Designing an antibody Fv against the sulfur carrier protein ThiS

The binder covers a patch of beta strands and neighbouring loops on ThiS, a sulfur carrier protein from Bacteroidota. This surface mixes hydrophobic side chains with asparagines and charged residues.

Target sequence: MNVIVNNKTVELPDAAGINALLAQLNITSPQGIAIAINEQVLPKSEWESCTLKNNDAVLLIRATQGG

Starting heavy and light variable domains: VH: QVQLVQSGAEVKKPGASVKVSCKASGYTFTYVYIHWVRQAPGQGLEWMGETVLRVDFTTYNEKFKGKATMTRDTSTSTAYMELSSLRSEDTAVYYCTIDDGSYNALEYWGQGTLVTVSS VL: DIVMTQTPLSLSVTPGQPASISCRSSQSIDPNSPLGSLEWYLQKPGQSPKLLIYKVSNRASGVPDRFSGSGSGTGFTLKISRVEAEDVGVYYCFQLSVIPGTFGGGTKLEIK

The predicted pose of the binder on its target:
Amino acid sequence: MNVIVNNKTVELPDAAGINALLAQLNITSPQGIAIAINEQVLPKSEWESCTLKNNDAVLLIRATQGG
Amino acid sequence: QVQLVQSGAEVKKPGASVKVSCKASGYTFTYVYIHWVRQAPGQGLEWMGETVLRVDFTTYNEKFKGKATMTRDTSTSTAYMELSSLRSEDTAVYYCTIDDGSYNALEYWGQGTLVTVSS
Amino acid sequence: DIVMTQTPLSLSVTPGQPASISCRSSQSIDPNSPLGSLEWYLQKPGQSPKLLIYKVSNRASGVPDRFSGSGSGTGFTLKISRVEAEDVGVYYCFQLSVIPGTFGGGTKLEIK
């Protein structure tokens, strides 16, 4: 499946979660990153339970230390 | 082709405010990062902060928290930076610049807006 | 804050000769971060800054191939293989992988 990350298409396995996205982007530490999906910020506590859908719009956002 | 046009030079007295505009054309305004960078006379460049325009999310350099307020109006494709409680050390050229995701870098720059604060 | 230290502060170069500008960061910079990495900018006299190099070593569109970037970790270099008169200005390295974004102090390039 494909998602759009900061205006770029990223290919992911079907039913991929946030951790699969971060791995695909070579992000080894999520410190200083916030994520929004379809214009809604996704709290870090919800990252492990989130399943991305085809054509989801994902924004990687720089956050201050501690995210 | 992206173009950024900033509002004209401003002369202000200490304690006043100023609002600098940055109108963008030739892009989709819905997904870009707009940054503000200042340059005091004869000095180097200093990053002030960024606004994620699609989510209305702004991150400031801590140095400018409380001094600068960065906003946007997607209907007019215009970003704004307001500087409050101006002091003489706020005299600088203020640039807007856009990262549209192509390079994840400050690819397009406005012409700069000179703000002069003098008594 | 990541401190970006540029050397030299100024260069005076005979046209056609090479130039090299160094940038050292106080912390390691990931060259492949999707949120930004090590970049080089040129500000020509009286102009806005212009992007030259992104992600350490990639030339932006329209940048001549005489410009090249390299480095890893905390040490980065911009090279101009043959300096031309149009290359005059102040060069800045920049990072925004860690907030706040920080520029180097600048390196002024002049023709002698």

Numbering is sequential along each chain and follows no antibody scheme. Binder residues are labelled heavy or light, and residues with neither label belong to ThiS. Every structure and outcome here is computed, not measured.

At the start, heavy CDR1 lies against N6, N7, L59 and L60, and heavy CDR3 makes backbone hydrogen bonds to N7 and K8. Heavy CDR2 covers I61 and forms salt bridges with E39 and R62, while light CDR1 and CDR3 gather around R62. Each variant is built from and compared with the incumbent, the best design so far, and its replacements carry forward only if it becomes the new incumbent.

1. The replacements are Y to N at heavy position 33 and L to H at light position 35. The tyrosine hydrogen-bonds to N6 and the L60 backbone; the leucine touches I33, L60 and R62 and makes a backbone hydrogen bond to R62. The variant is a poorer predicted binder. It cannot be placed reliably on ThiS, so contacts offer no explanation.

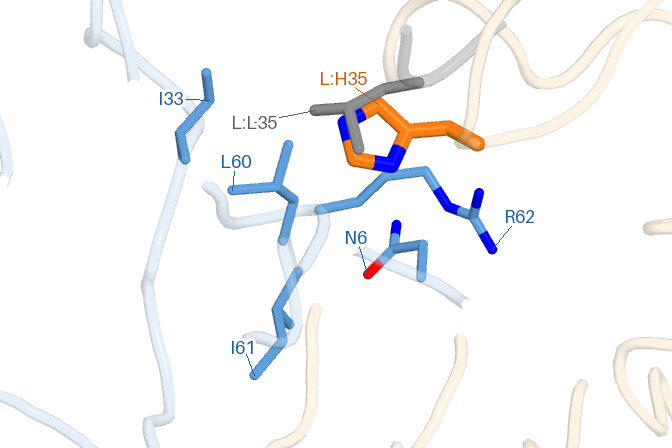
L to H at light position 35 near I33, L60 and R62, with the old side chain gray, the new one orange and target residues blue. Only one of the repeated predictions is pictured each time, with dashes for its possible hydrogen bonds; only those that persist from model to model count as bonds in the text.

2. This variant makes V to T at heavy position 55, F to V at heavy position 57 and I to Y at light position 99. The old valine touches A36 and E39, the phenylalanine I61, and the isoleucine R62 and A63. Together the replacements are expected to hurt. The modelled complex is too uncertain to show which is responsible.

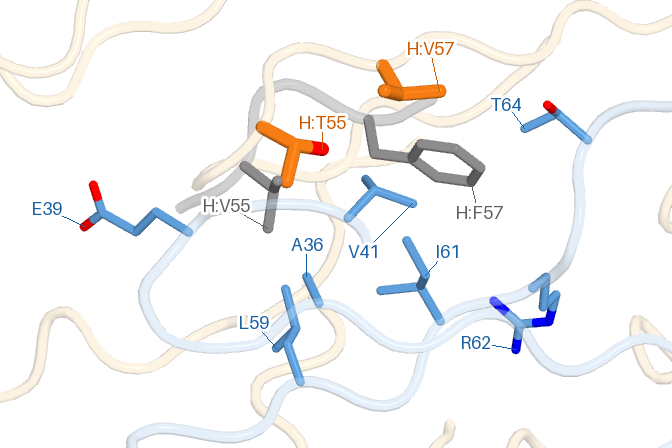
V to T at heavy position 55 and F to V at heavy position 57, near A36, E39 and I61.

3. R to K at heavy position 54 accompanies P to V at light position 34. The arginine forms a salt bridge with E39 and touches L59, while the proline rests on I27 and L60. Predicted binding is about the same. Lysine keeps only a contact with E39, and valine only one with I27. New contacts, from heavy Y33 to R62 and from light I99 to T64, may offset the losses.

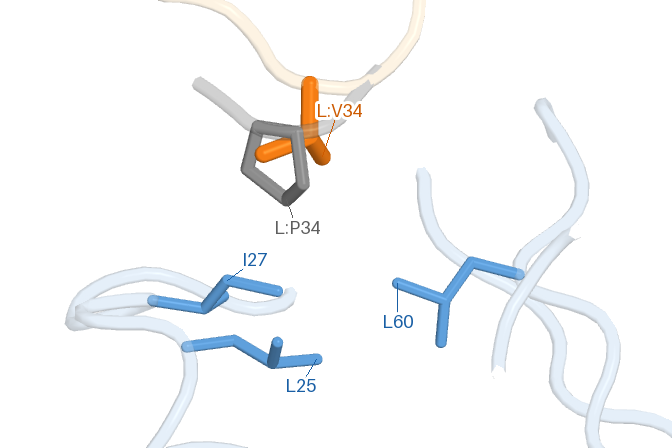
P to V at light position 34, near L25, I27 and L60.

4. Here N to Q at heavy position 104 joins L to W at light position 96. The asparagine grazes K8, and the leucine lies against R62. The pair is expected neither to help nor to hurt. Glutamine finds no lasting contact and tryptophan only brushes R62, so the extra bulk seems to add nothing.

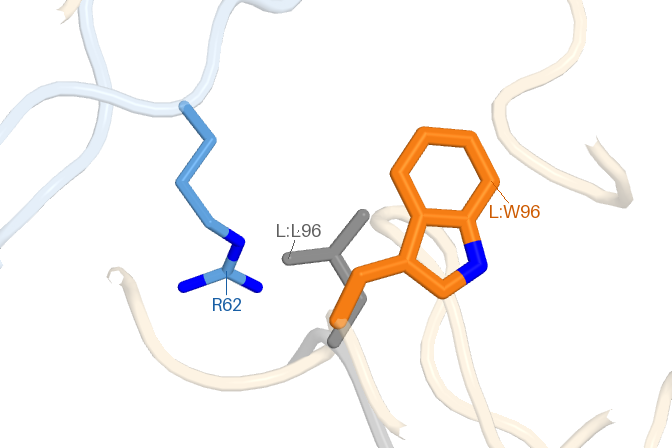
L to W at light position 96, beside R62.

5. The sole replacement is L to N at light position 96, where leucine contacts R62. The variant is a comparable predicted binder. Asparagine keeps that contact and adds a backbone hydrogen bond to R62, suggesting that this position need not be hydrophobic.

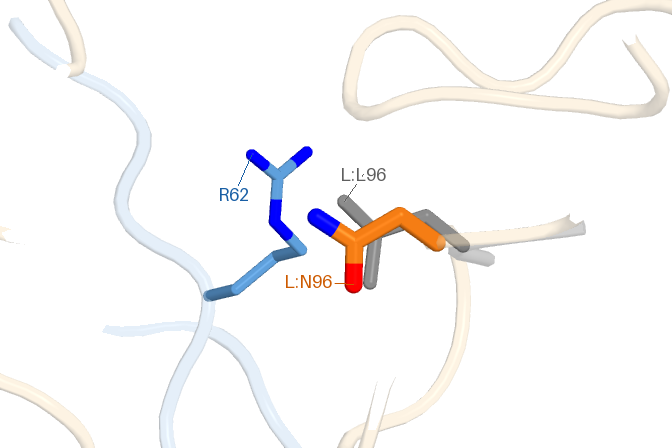
L to N at light position 96, beside R62.

6. This variant combines Y to F at heavy position 33, P to F at light position 34 and I to V at light position 99. The tyrosine hydrogen-bonds to N6 and the L60 backbone, the proline touches I27 and L60, and the isoleucine meets R62 and A63. The result is a better predicted binder and becomes the incumbent. Heavy F33, lacking the hydroxyl, lies on L59 and I61; light F34 spans V5, N6, L25 and L60; light V99 retains R62. Nearby, heavy F29 reaches N7 and heavy Y31 reaches E39. Broader hydrophobic burial is a plausible cause, though no single replacement can take the credit.

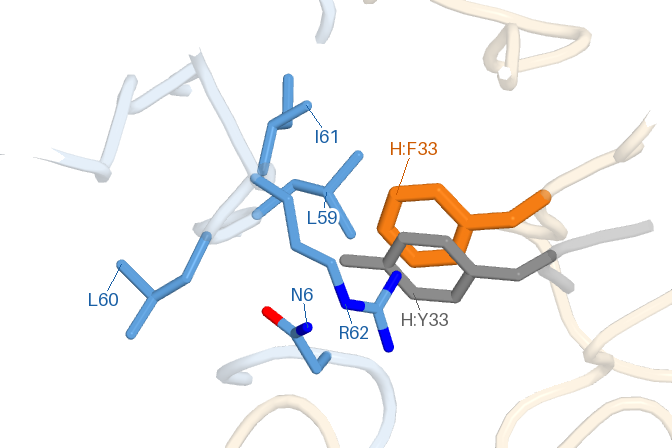
Y to F at heavy position 33, near N6, L59, L60 and I61.

7. F to S at heavy position 29 comes with V to L at light position 99. The old residues touch N7 and R62, respectively. Predicted binding hardly changes. Serine still meets N7, which suggests that contact needs no ring. Leucine adds A63, but heavy T59 loses its own contact there, so gains and losses may cancel.

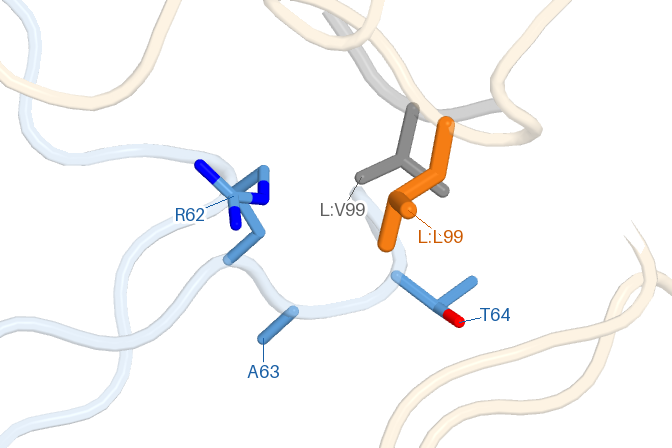
V to L at light position 99, near R62, A63 and T64.

8. The heavy chain takes F to Q at position 29, Y to V at position 31 and T to L at position 59. The phenylalanine touches N7. The tyrosine bonds to N7 through its backbone, covers E39, A57 and L59, and hydrogen-bonds to the E39 backbone. The threonine touches R62 and A63 and hydrogen-bonds to the R62 backbone. This combination is expected to hurt. All three new residues still reach ThiS, but valine misses E39 and A57, and leucine has no hydroxyl to bond with R62. Either loss could account for the decline.

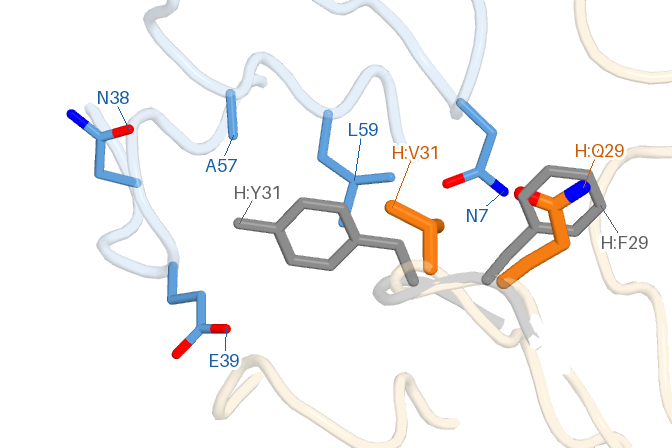
Y to V at heavy position 31 and F to Q at heavy position 29, near N7, E39, A57 and L59.

9. The replacements are R to N at heavy position 54, F to M at light position 34 and L to E at light position 35. The arginine touches E39, the phenylalanine V5, N6, L25 and L60, and the leucine I33, L60 and R62. A far poorer predicted binder results. Asparagine hydrogen-bonds to E39 and glutamate to the R62 backbone, but methionine keeps only L60, and heavy E50 loses its salt bridge. The likely cost is reduced hydrophobic coverage, together with a charge placed near I33 and L60.

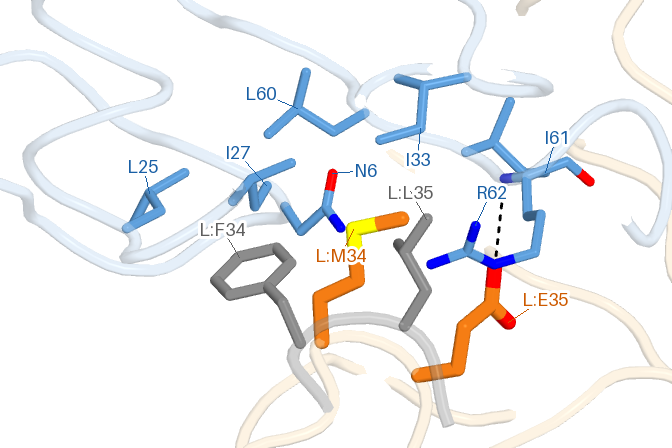
F to M at light position 34 and L to E at light position 35, near L25, I33, L60 and R62.

10. V to S at heavy position 55 replaces a residue that touches A36 and E39. Little effect on binding is expected. Serine makes no persistent contact, while heavy F57 picks up A36 and may compensate.

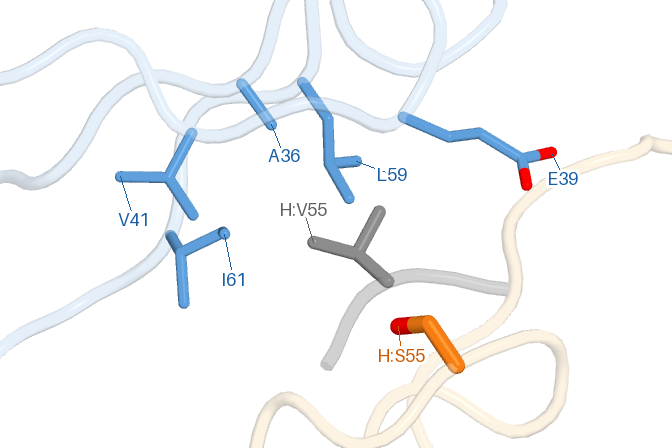
V to S at heavy position 55, near A36 and E39.

11. E to D at heavy position 50 is paired with L to H at light position 35. The glutamate forms a salt bridge with R62, and the leucine contacts I33, L60 and R62. The variant is about level with the incumbent in predicted binding. The shorter aspartate has no lasting contact, and histidine touches only R62. The contacts do not explain why these losses are tolerated. In hindsight, the asparagine at heavy position 33 is the likelier liability in variant 1, although the backgrounds differ.

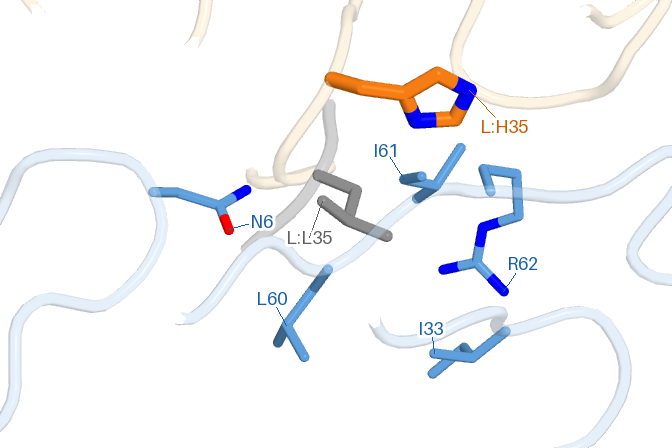
L to H at light position 35, near I33, L60 and R62.

12. This variant makes F to L at heavy position 57 and F to Y at light position 34. The heavy ring covers A34, V41, I61 and A63; the light ring covers V5, N6, L25 and L60. The replacements are expected to hurt. Leucine merely grazes I61, and tyrosine trades V5 and N6 for I27. Leucine may be too small for its patch, or the added hydroxyl may displace the light ring; this pair cannot separate the two effects.

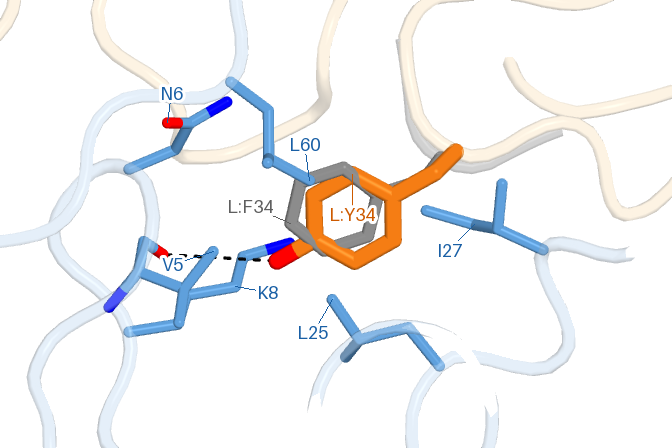
F to Y at light position 34, near V5, N6, L25, I27 and L60.

13. G to Y at light position 36 puts a ring where glycine only brushes R62. Predicted binding stays much the same. Tyrosine finds no stable partner, and light L35 and light L96 lose their backbone hydrogen bonds to R62, which suggests that those bonds are dispensable here.

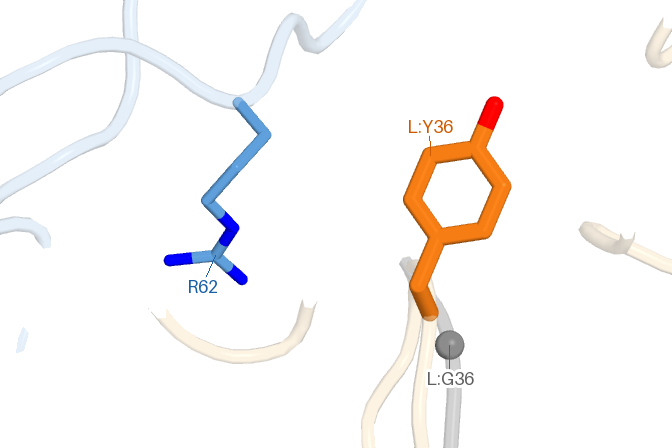
G to Y at light position 36, near R62.

14. Y to K at heavy position 103 joins L to N at light position 96. The tyrosine has no sustained target contact, while the leucine touches R62 and bonds to it through the backbone. The pair is expected to help, and both replacements enter the incumbent. Lysine also stays clear of ThiS, asparagine still touches R62, and light V99 gains A63. These small changes do not explain the gain. Since the asparagine alone is neutral in variant 5, the lysine or the changed background may matter.

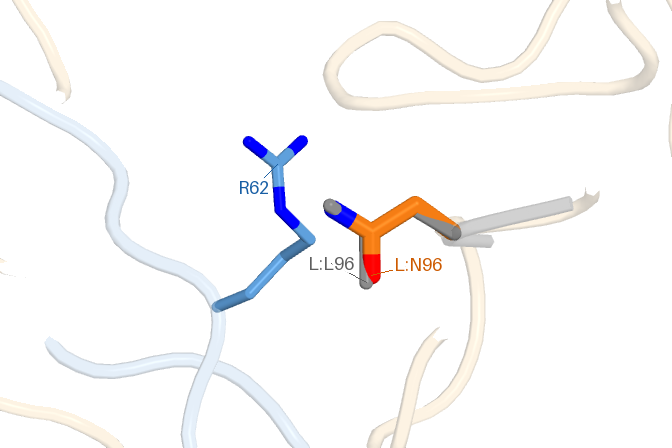
L to N at light position 96, beside R62.

15. The heavy chain takes F to L at position 33, R to D at position 54 and V to P at position 55. The phenylalanine covers L59 and I61, the arginine forms a salt bridge with E39, and the valine touches A36 and E39. This is a poorer predicted binder. Proline keeps the valine's contacts and adds L59, but leucine loses I61 and aspartate brings a negative charge close to E39. Heavy E50 also parts from R62. Charge repulsion and thinner coverage of I61 are both plausible causes.

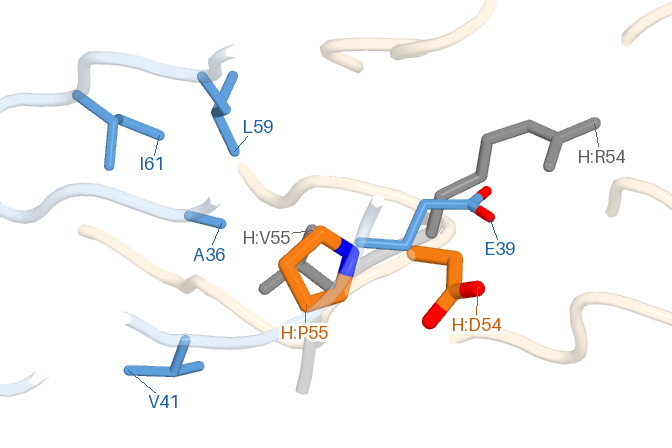
V to P at heavy position 55 and R to D at heavy position 54, near A36, E39 and L59.

16. E to S at heavy position 50 accompanies F to E at heavy position 57. The old glutamate pairs with R62, and the ring spans A34, V41, I61 and A63. These replacements are expected to hurt greatly. Serine has no steady partner, the new glutamate touches only I61, and heavy V52 loses I61. Because variant 11 tolerates losing the R62 salt bridge, suspicion falls mainly on exchanging a ring for a charge over hydrophobic surface.

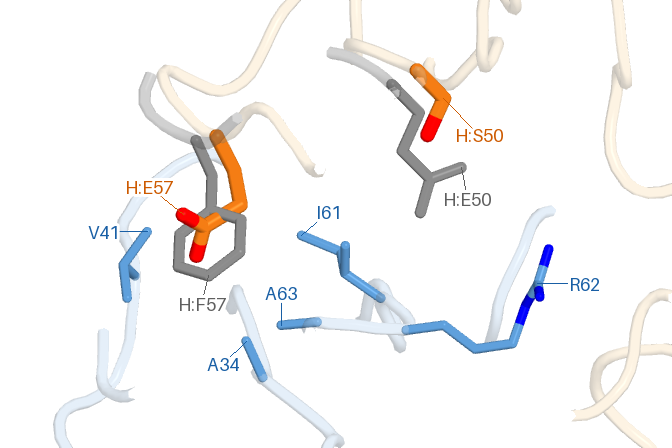
F to E at heavy position 57 and E to S at heavy position 50, near A34, V41, I61 and R62.

17. P to I at light position 31 changes a CDR1 residue with no lasting target contact. The variant is a poorer predicted binder. Isoleucine does not engage ThiS either, but light F34 exchanges its packing against N6 for a backbone hydrogen bond, and light L35 loses its bond to R62. Proline restricts the backbone and may hold this loop in a useful shape.

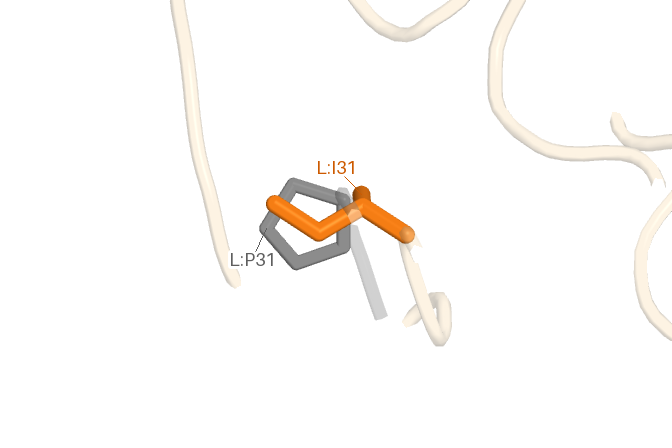
P to I at light position 31, with no target residue close enough to be drawn.

18. V to P at heavy position 52 alters a CDR2 residue lying on L59 and I61. The replacement is expected to help, and the variant becomes the incumbent. Proline keeps both contacts, while heavy Y31 gains a hydrogen bond to E39 and heavy V55 reaches L59. A stiffer loop may position these neighbours more favorably.

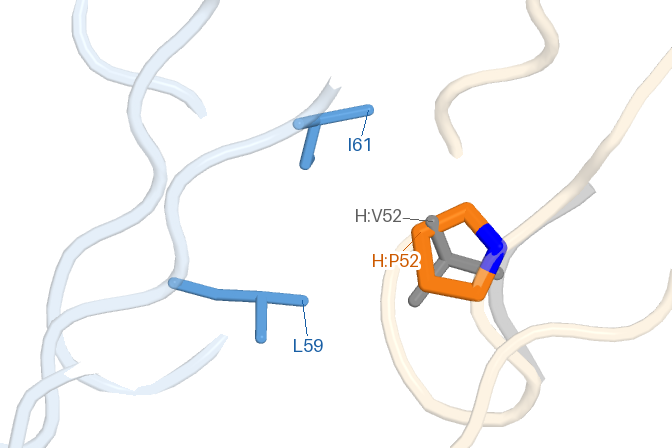
V to P at heavy position 52, beside L59 and I61.

Variant 18 is the best design overall, a far better predicted binder than the start, with a confidently modelled interface. It carries heavy F33, P52 and K103, and light F34, N96 and V99.

Final sequences: VH: QVQLVQSGAEVKKPGASVKVSCKASGYTFTYVFIHWVRQAPGQGLEWMGETPLRVDFTTYNEKFKGKATMTRDTSTSTAYMELSSLRSEDTAVYYCTIDDGSKNALEYWGQGTLVTVSS VL: DIVMTQTPLSLSVTPGQPASISCRSSQSIDPNSFLGSLEWYLQKPGQSPKLLIYKVSNRASGVPDRFSGSGSGTGFTLKISRVEAEDVGVYYCFQNSVVPGTFGGGTKLEIK

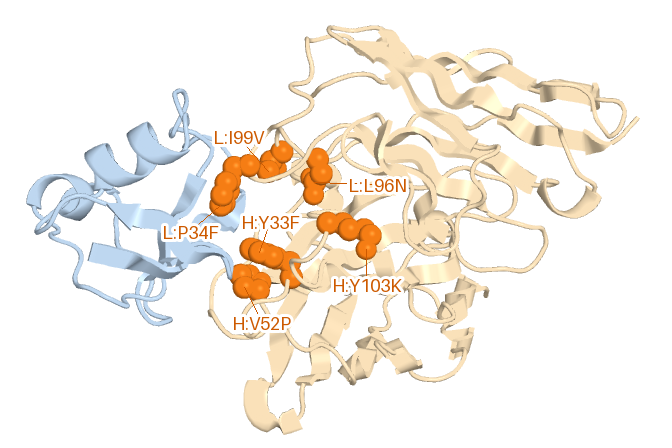
The whole final complex, with ThiS pale blue, the binder pale orange and the side chains that differ from the start as orange spheres.

The predictions favor broad hydrophobic coverage of the ThiS strand from L59 to I61 and its surroundings. Phenylalanine suits heavy positions 33 and 57 and light position 34, although the evidence for each comes from combined replacements. Around these rings, the favored design places heavy Y31 between N7 and E39, a positive side chain at heavy position 54 beside E39, and heavy T59 and light L35 against R62. Heavy E50 pairs with R62, but that salt bridge appears dispensable. Single replacements support proline at heavy position 52 and light position 31, probably for loop shape, while heavy position 55 and light position 96 accept small polar residues.

The predictions disfavor variants that shrink the three phenylalanines or heavy Y31, or that put a negative charge beside E39. Above all, they argue against glutamate over hydrophobic surface, at heavy position 57 or light position 35, a feature shared by the two variants with the largest predicted losses.